The target is a PemK/MazF family toxin of a type II toxin-antitoxin system from Variovorax, possibly a single domain of it.

Target sequence: MRDRLLDSLRVVLQTSVEIAACQIASIPPKGDDVAVLDIGRNRTVVVTLLANIAPTGVVHQGVLAHHRMIAAKHSRKKCLLVIPELELHKPSILTPRVVITNMDAALLRASLEHMVHH

Starting binder sequence: SREREKRRIMGLILRALISMFREGDDPDEIIRLAAREARFVGLPKDFADFLREYIPQVEDPDLIDIAERLIAVLEA

Predicted complex (target, then binder):
Amino acid sequence: MRDRLLDSLRVVLQTSVEIAACQIASIPPKGDDVAVLDIGRNRTVVVTLLANIAPTGVVHQGVLAHHRMIAAKHSRKKCLLVIPELELHKPSILTPRVVITNMDAALLRASLEHMVHH
Amino acid sequence: SREREKRRIMGLILRALISMFREGDDPDEIIRLAAREARFVGLPKDFADFLREYIPQVEDPDLIDIAERLIAVLEA
């Protein structure tokens, strides 16, 4: 699933004119972080894959708990949280720095466009 | 159900703990942050039980030590 997400990110970054300056800056070798994206103006997005998580309202508390633990070390980074089993029609904007999506390429594109421009 | 939702929350805290461990973060900081989050969501005792279920699956002795120390903190 990690490789599928990376391939989708590459396609989105190659084909979206709205985020042309966005590129993969690094690919962490292990852990839940799949990619670190450079989105210009000294800003980054950490793309985190949260597999095997079913979408409920209470899962939202768990996502925030996870983000707070990781964000303690990434104060200048934005986080794109990818939950493959989450049914969404558009990105879920939790905070100015945290967006939730699933594996759908159109939602990945919309999420990154939002994060680049806000 | 409520029990399934609690396990999902605890699973996310555990995922963050494992991610921090793999990154080489300070064990004391990992324990502090994980305990804080479990308490914030109201599940410290449940998380201690959840960790007990997890430990038999772990091969890394340093991760076992972190989990055991975290259980002690959660139940103090």
């Amino acid at each position: 699933m990690r490789d599928r997400l990376l391939d989708s990110l590459r396609v989105v970054l190659q084909t979206s004119v709205e985020i042309a300056a966005c590129q993969i800056a690094s690919i962490p070798p292990k852990g839940d972080d799949v990619a670190v994206l450079d989105i210009g103006r000294n800003r980054t997005v950490v793309v985190t894959l949260l597999a095997n998580i079913a979408p409920t309202g209470v899962v939202h508390q768990g996502v925030l708990a996870h983000h707070r633990m990781i964000a303690a070390k990434h104060s200048r980074k934005k986080c794109l949280l990818v939950i493959p089993e989450l049914e969404l029609h558009k990105p879920s904007i939790l905070t100015p720095r945290v967006v939730i999506t699933n594996m759908d390429a159109a939602l990945l594109r919309a999420s990154l466009e939002h994060m680049v421009h806000h | 159900s409520r029990e399934r939702e609690k396990r999902r929350i605890m699973g996310l805290i555990l995922r963050a703990l494992i991610s921090m461990f793999r990154e080489g973060d300070d064990p004391d900081e990992i324990i502090r942050l994980a305990a804080r989050e479990a308490r914030f969501v109201g599940l410290p005792k449940d998380f201690a039980d959840f960790l007990r279920e997890y430990i038999p699956q772990v091969e890394d002795p340093d991760l076992i030590d972190i989990a055991e120390r975290l259980i002690a903190v959660l139940e103090a």

The starting design, a 76-residue minibinder, has no reliably modelled position on the target. All structures and outcomes here are computed, and although plausible, none has been checked by experiment. Each candidate mutates the incumbent, the best binder so far, and is compared with it.

## Candidate 1: A34H

Is predicted binding stronger or weaker with A34H, in the binder's second helix?

Result: Weaker. A bulky, polar ring replaces a methyl group, but neither version docks reliably, so no contact explains the decline. The starting design remains the incumbent.

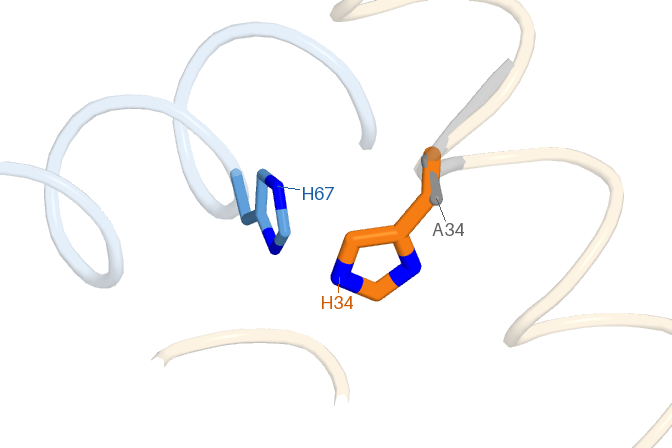
A34H near the target's H67, with the old side chain gray, the new one orange and target residues blue. Throughout, dashed lines are the polar contacts of just the one model drawn; the text goes by what most predictions agree on, which may be fewer bonds.

## Candidate 2: M20E

Is the expected affinity lower or higher after M20E, in the first helix?

Result: Lower, so M20 stays. Trading a hydrophobic side chain for a charged one may remove useful packing surface, though there is no settled pose to confirm it.

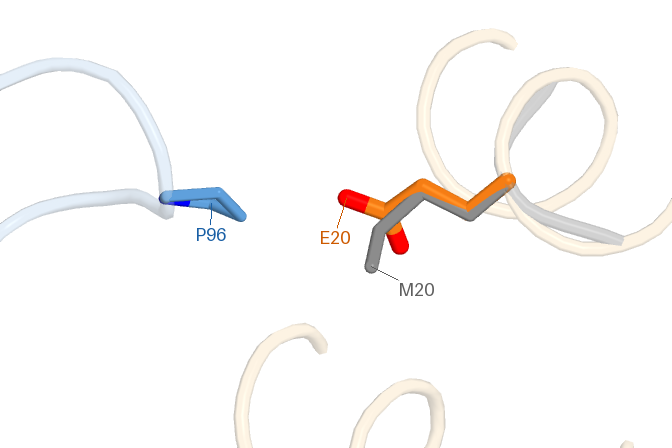
M20E with the target's P96.

## Candidate 3: E37D

Could E37D, in the second helix, cost the binder some of its modelled grip?

Result: Yes, the modelled grip loosens, and E37 stays. Aspartate keeps the charge but has less reach and is less favorable in helices. With docking still uncertain, the cause is unknown.

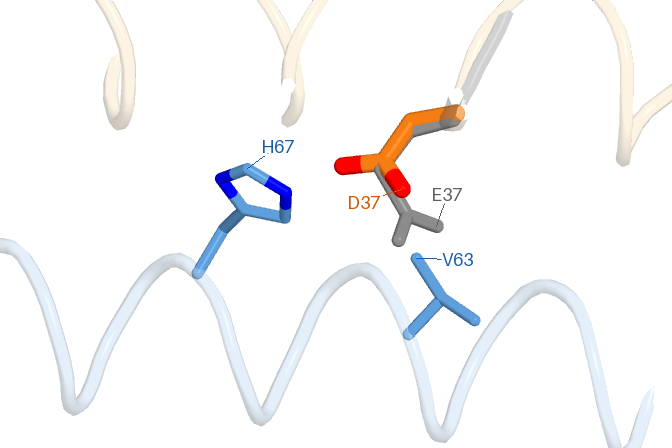
E37D with the target's V63 and H67.

## Candidate 4: R2Y and E37I

Which word fits predicted binding with R2Y in the first helix and E37I in the second: stronger or weaker?

Result: Weaker, and both are discarded. Two charges give way to largely hydrophobic side chains. The binder still finds no definite site, and neither mutation can be singled out.

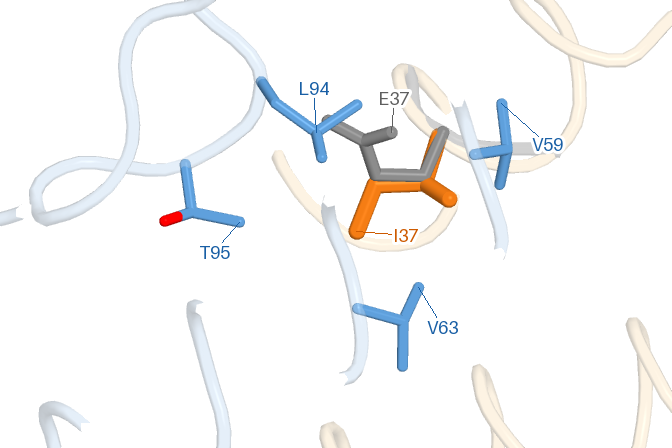
E37I with the target's V59, V63, L94 and T95.

## Candidate 5: L12Q

Does L12Q, in the first helix, leave the computed affinity lower or higher?

Result: Lower, so L12 stays. A polar amide may be a poor substitute for leucine's nonpolar surface, but neither pose is dependable enough to show this.

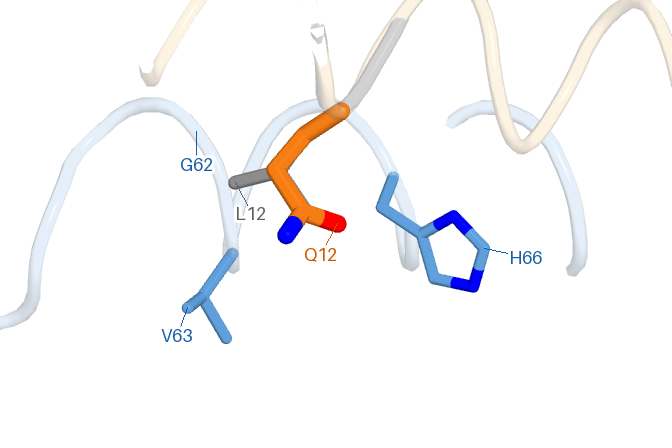
L12Q with the target's G62, V63 and H66.

## Candidate 6: R8W and D25Q

Might R8W in the first helix, with D25Q in the following loop, loosen the predicted hold?

Result: No, the predicted hold stays about the same. Removing two charges and adding a large aromatic ring leaves the docking unresolved. The starting design remains the incumbent.

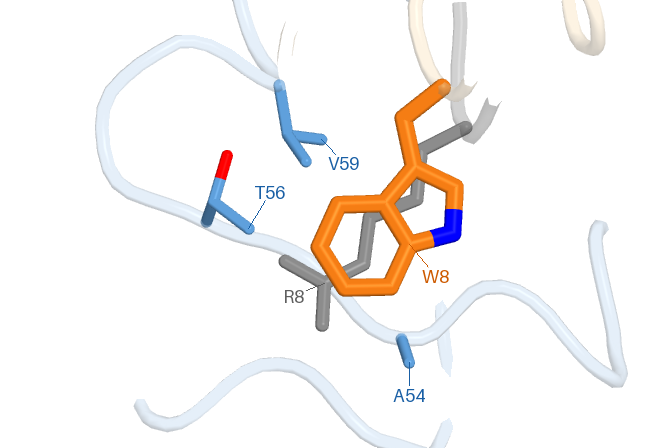
R8W with the target's A54, T56 and V59.

## Candidate 7: S19N and E29H

With S19N in the first helix and E29H in the second, is modelled binding stronger or weaker?

Result: Stronger, and this becomes the incumbent. The binder now adopts a defined pose, in which N19 grazes the target's D32 and H29 has no consistent partner. Asparagine's longer reach or the loss of a negative charge could help, but such sparse contacts explain little, and the credit belongs to the pair.

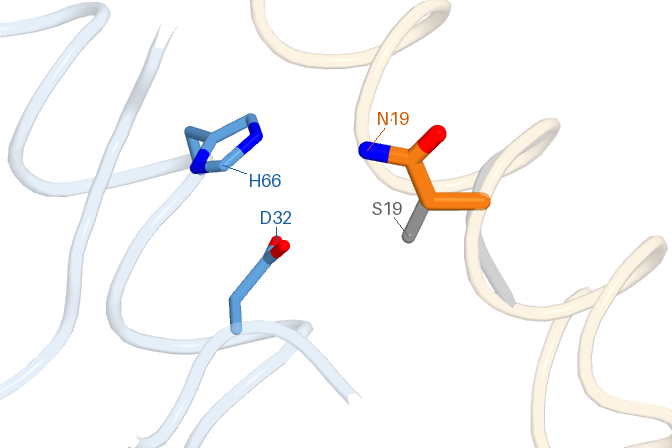
S19N with the target's D32 and H66.

## Candidate 8: A34N

Is predicted affinity lower or higher after A34N, in the second helix?

Result: Much lower, so A34 stays. The alanine only brushes the target's M69, yet asparagine leaves the binder without a reliable pose. As with histidine earlier, a larger polar side chain may disturb the binder's own packing.

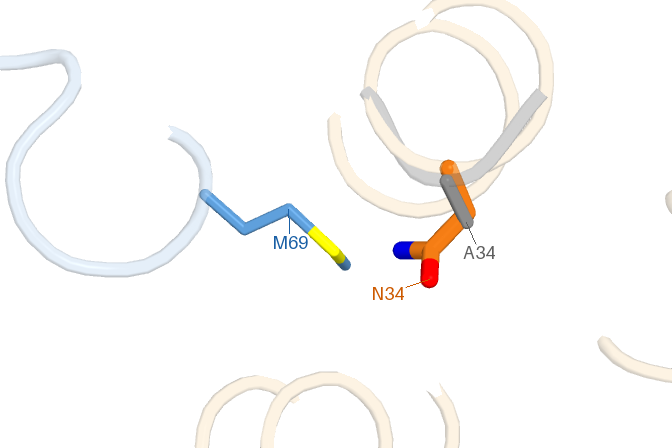
A34N with the target's M69, the variant overlaid on the incumbent's pose.

## Candidate 9: E5H

Could E5H, early in the first helix, cost some of the expected grip?

Result: No, the expected grip tightens, and H5 joins the incumbent. Both side chains rest against the target's V59, so no new contact accounts for the gain. A mostly neutral ring may suit that hydrophobic neighbor better than a carboxylate does.

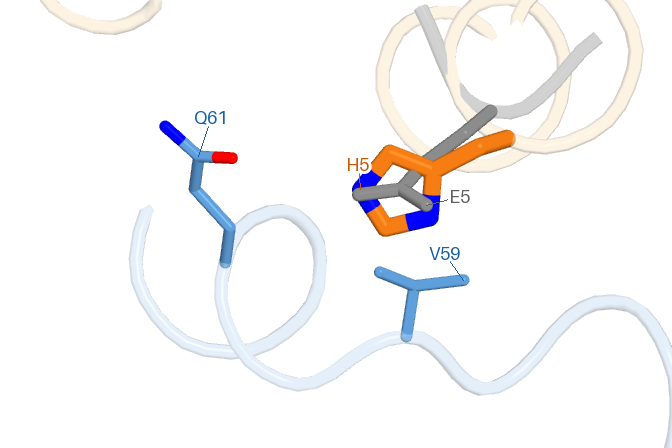
E5H with the target's V59 and Q61.

## Candidate 10: H5Q and R8Q

Do H5Q and R8Q, both in the first helix, make predicted binding stronger or weaker?

Result: Far weaker, and both are rejected. In the incumbent, H5 lies against the target's V59, while R8 hydrogen-bonds to the backbone of the target's T56 and packs against its T56, G57 and V59. Afterwards, Q5 meets the target's T56 and V58, and Q8 meets its A54 and T56, hydrogen-bonding to the latter.

The binder's I9 also moves from the target's V59 to V58, and its L12 picks up the target's I53. The helix appears to slide into a less favorable position despite the new contacts.

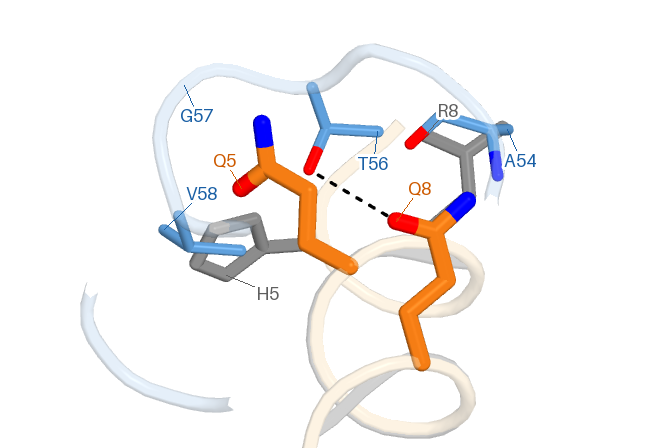
R8Q and H5Q with the target's A54, T56, G57 and V58.

## Candidate 11: R15L and A34L

After R15L in the first helix and A34L in the second, is modelled affinity lower or higher?

Result: Much lower; the defined pose is lost and the incumbent stands. R15 hydrogen-bonds to the backbone of the target's A51 and leans on its I53 and H66. A leucine side chain cannot make that bond. Leucine may also crowd position 34, where alanine just reaches the target's M69, so either mutation could be responsible.

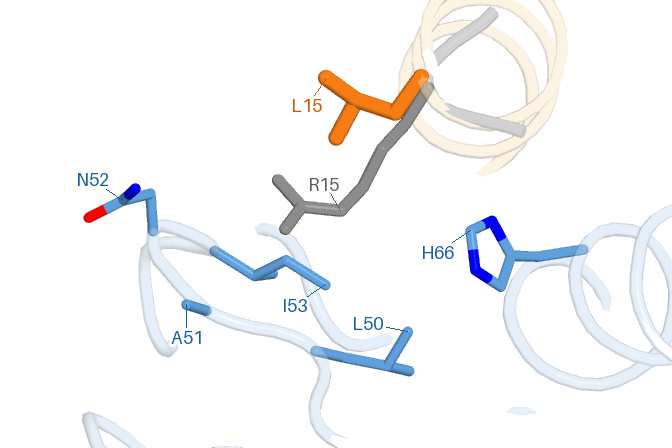
R15L with the target's L50, A51, N52, I53 and H66, overlaid on the incumbent's pose.

## Candidate 12: H29Q

Could H29Q, in the second helix, loosen the computed hold on the target?

Result: Yes, the computed hold loosens, so H29 stays. Histidine has no lasting target contact here, and glutamine merely skims the target's A72. However, the binder's L33 loses its packing against the target's M69, suggesting that position 29 influences how this helix sits.

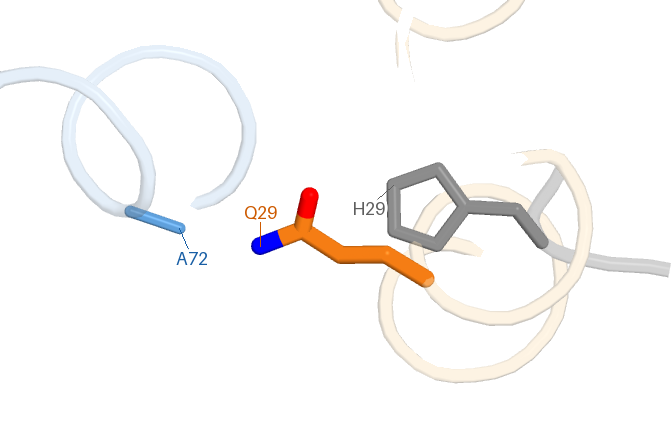
H29Q with the target's A72.

## Candidate 13: I13M and M20F

Stronger or weaker: what is predicted for binding with I13M and M20F, both in the first helix?

Result: Far stronger, and both enter the incumbent. M13 keeps isoleucine's contacts with the target's A65 and M69. At position 20, methionine reaches only the target's M69, whereas phenylalanine covers M69, I70 and K73. A broad ring plausibly suits these hydrophobic residues and the lysine's nonpolar stem, though neither mutation is tested alone.

The start of the helix also readjusts. The binder's H5 gains packing and a hydrogen bond with the target's Q61, and its L12 reaches the target's L50. The binder's R8 leaves the target's G57, and both R8 and I9 leave the target's V59.

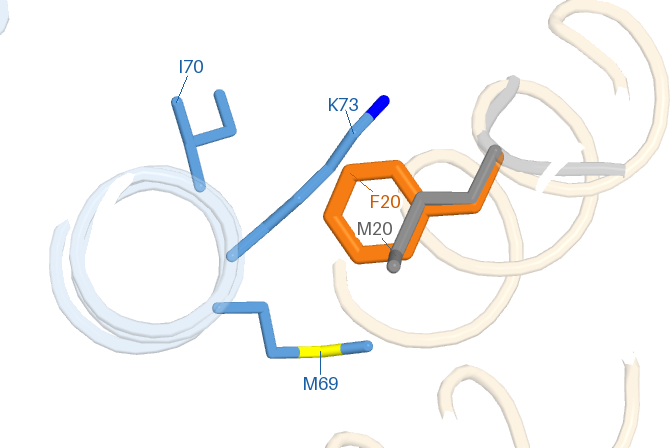
M20F with the target's M69, I70 and K73.

## Candidate 14: I9V and A34S

Is expected affinity lower or higher with I9V in the first helix and A34S in the second?

Result: Much lower, and neither is kept. V9 still packs against the target's Q61 and G62, and S34, like alanine, grazes its M69. The losses lie elsewhere: the binder's L12 backbone no longer hydrogen-bonds to the target's H66, nor its E23 to the backbone of the target's D32 and D33. L12 does gain contact with the target's I53. A shorter side chain at 9 or a polar one at 34 may shift the binder enough to break those bonds.

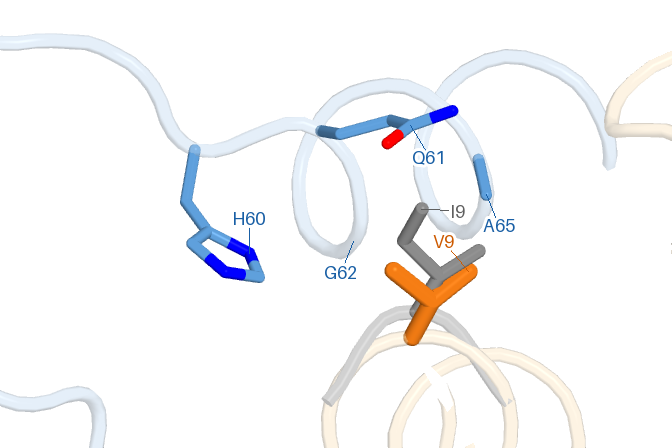
I9V with the target's H60, Q61, G62 and A65.

## Candidate 15: N19F and F20L

Might the neighboring first-helix mutations N19F and F20L cost the binder some predicted grip?

Result: Yes, the predicted grip loosens sharply and the pose becomes unreliable, so the incumbent stands. N19 packs against the target's D32 and hydrogen-bonds to its backbone, a bond phenylalanine's ring cannot supply. Leucine also offers less surface than F20 spreads over the target's M69, I70 and K73. Either loss could matter.

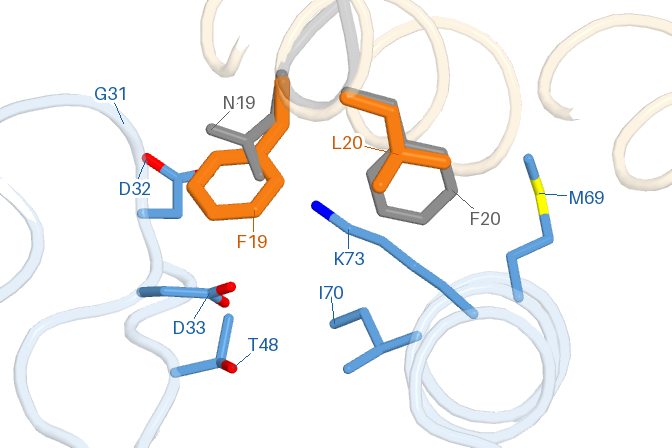
N19F and F20L with target residues including D32, M69, I70 and K73, overlaid on the incumbent's pose.

## Candidate 16: R15L and E37Y

Is computed binding stronger or weaker with R15L in the first helix and E37Y in the second?

Result: Far weaker, with no dependable pose, and both are dropped. R15L removes the side chain that bonds to the backbone of the target's A51. E37 packs against the target's A65, R68 and M69 and forms a salt bridge with R68, which neutral tyrosine cannot. Both candidates containing R15L fare badly, but each carries a second mutation.

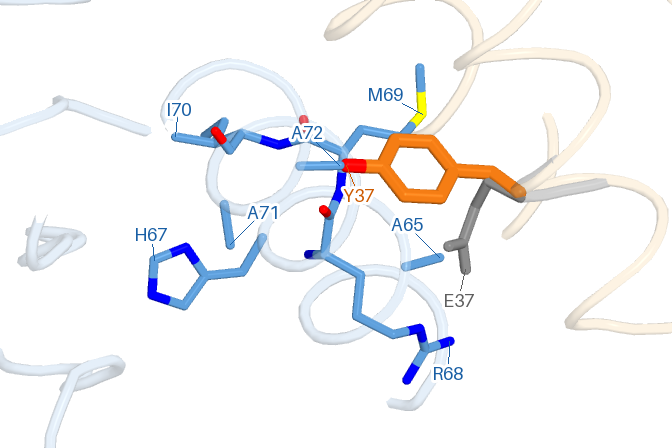
E37Y with target residues including A65, R68 and M69, overlaid on the incumbent's pose.

## Candidate 17: M13P

Does M13P, midway along the first helix, make predicted affinity lower or higher?

Result: Much lower, so M13 stays. Methionine lies against the target's A65 and M69, while the proline variant has no settled pose. Proline lacks a backbone NH and probably kinks the helix that carries most of the interface.

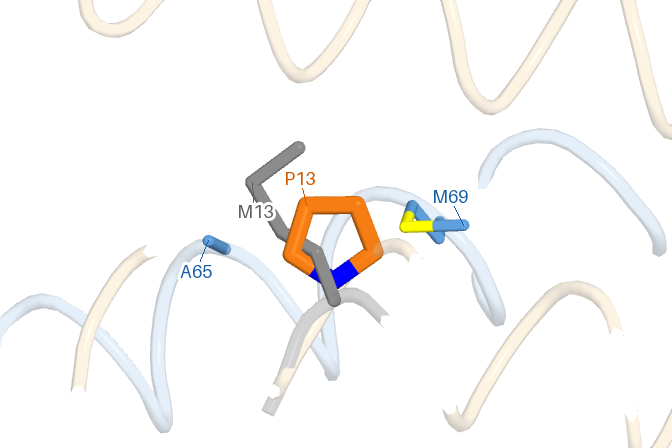
M13P with the target's A65 and M69, overlaid on the incumbent's pose.

## The final design

The best design overall is candidate 13, carrying E5H, I13M, S19N, M20F and E29H. It has a well-defined modelled interface and is predicted to bind far better than the start.

Final binder sequence: SRERHKRRIMGLMLRALINFFREGDDPDHIIRLAAREARFVGLPKDFADFLREYIPQVEDPDLIDIAERLIAVLEA

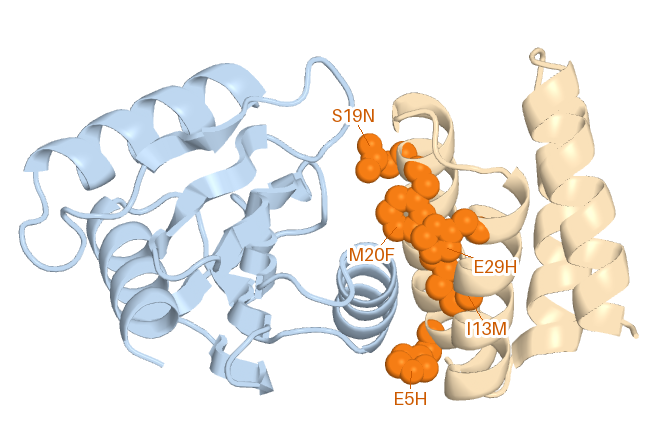
The final complex, with the target pale blue, the binder pale orange and the mutated side chains as orange spheres.

## What this target wants

The predictions favor a binder helix with a nonpolar face along the target's Q61 to K73. The binder's I9 covers the target's Q61 and G62, L12 its L50, G62 and V63, M13 its A65 and M69, and A16 its H66 and M69. A broad aromatic at binder position 20 spans the target's M69, I70 and K73.

Around this core, they favor hydrogen-bonding side chains. The binder's H5 bonds to the target's H60 and Q61, with R8 packed against H60. The binder's R15 and N19 bond to the target's backbone at A51 and D32, respectively.

Acidic side chains suit the target's positive charges. The binder's E37 pairs with the target's R68, against which the binder's F40 also packs. The binder's E23 and D25 pair with the target's K73, which the binder's H29 and L33 flank. E23 also bonds to the target's backbone at D32 and D33, despite the nearby like charge of D33.

The predictions argue against proline at binder position 13, glutamine at 12 or 29, glutamate at 20 and aspartate at 37, though the changes at 12, 20 and 37 are judged without a reliable pose. They favor keeping alanine at 34, since every candidate replacing it does worse. Losing R8, I9, R15 or N19 also looks risky, but that evidence comes only from paired mutations.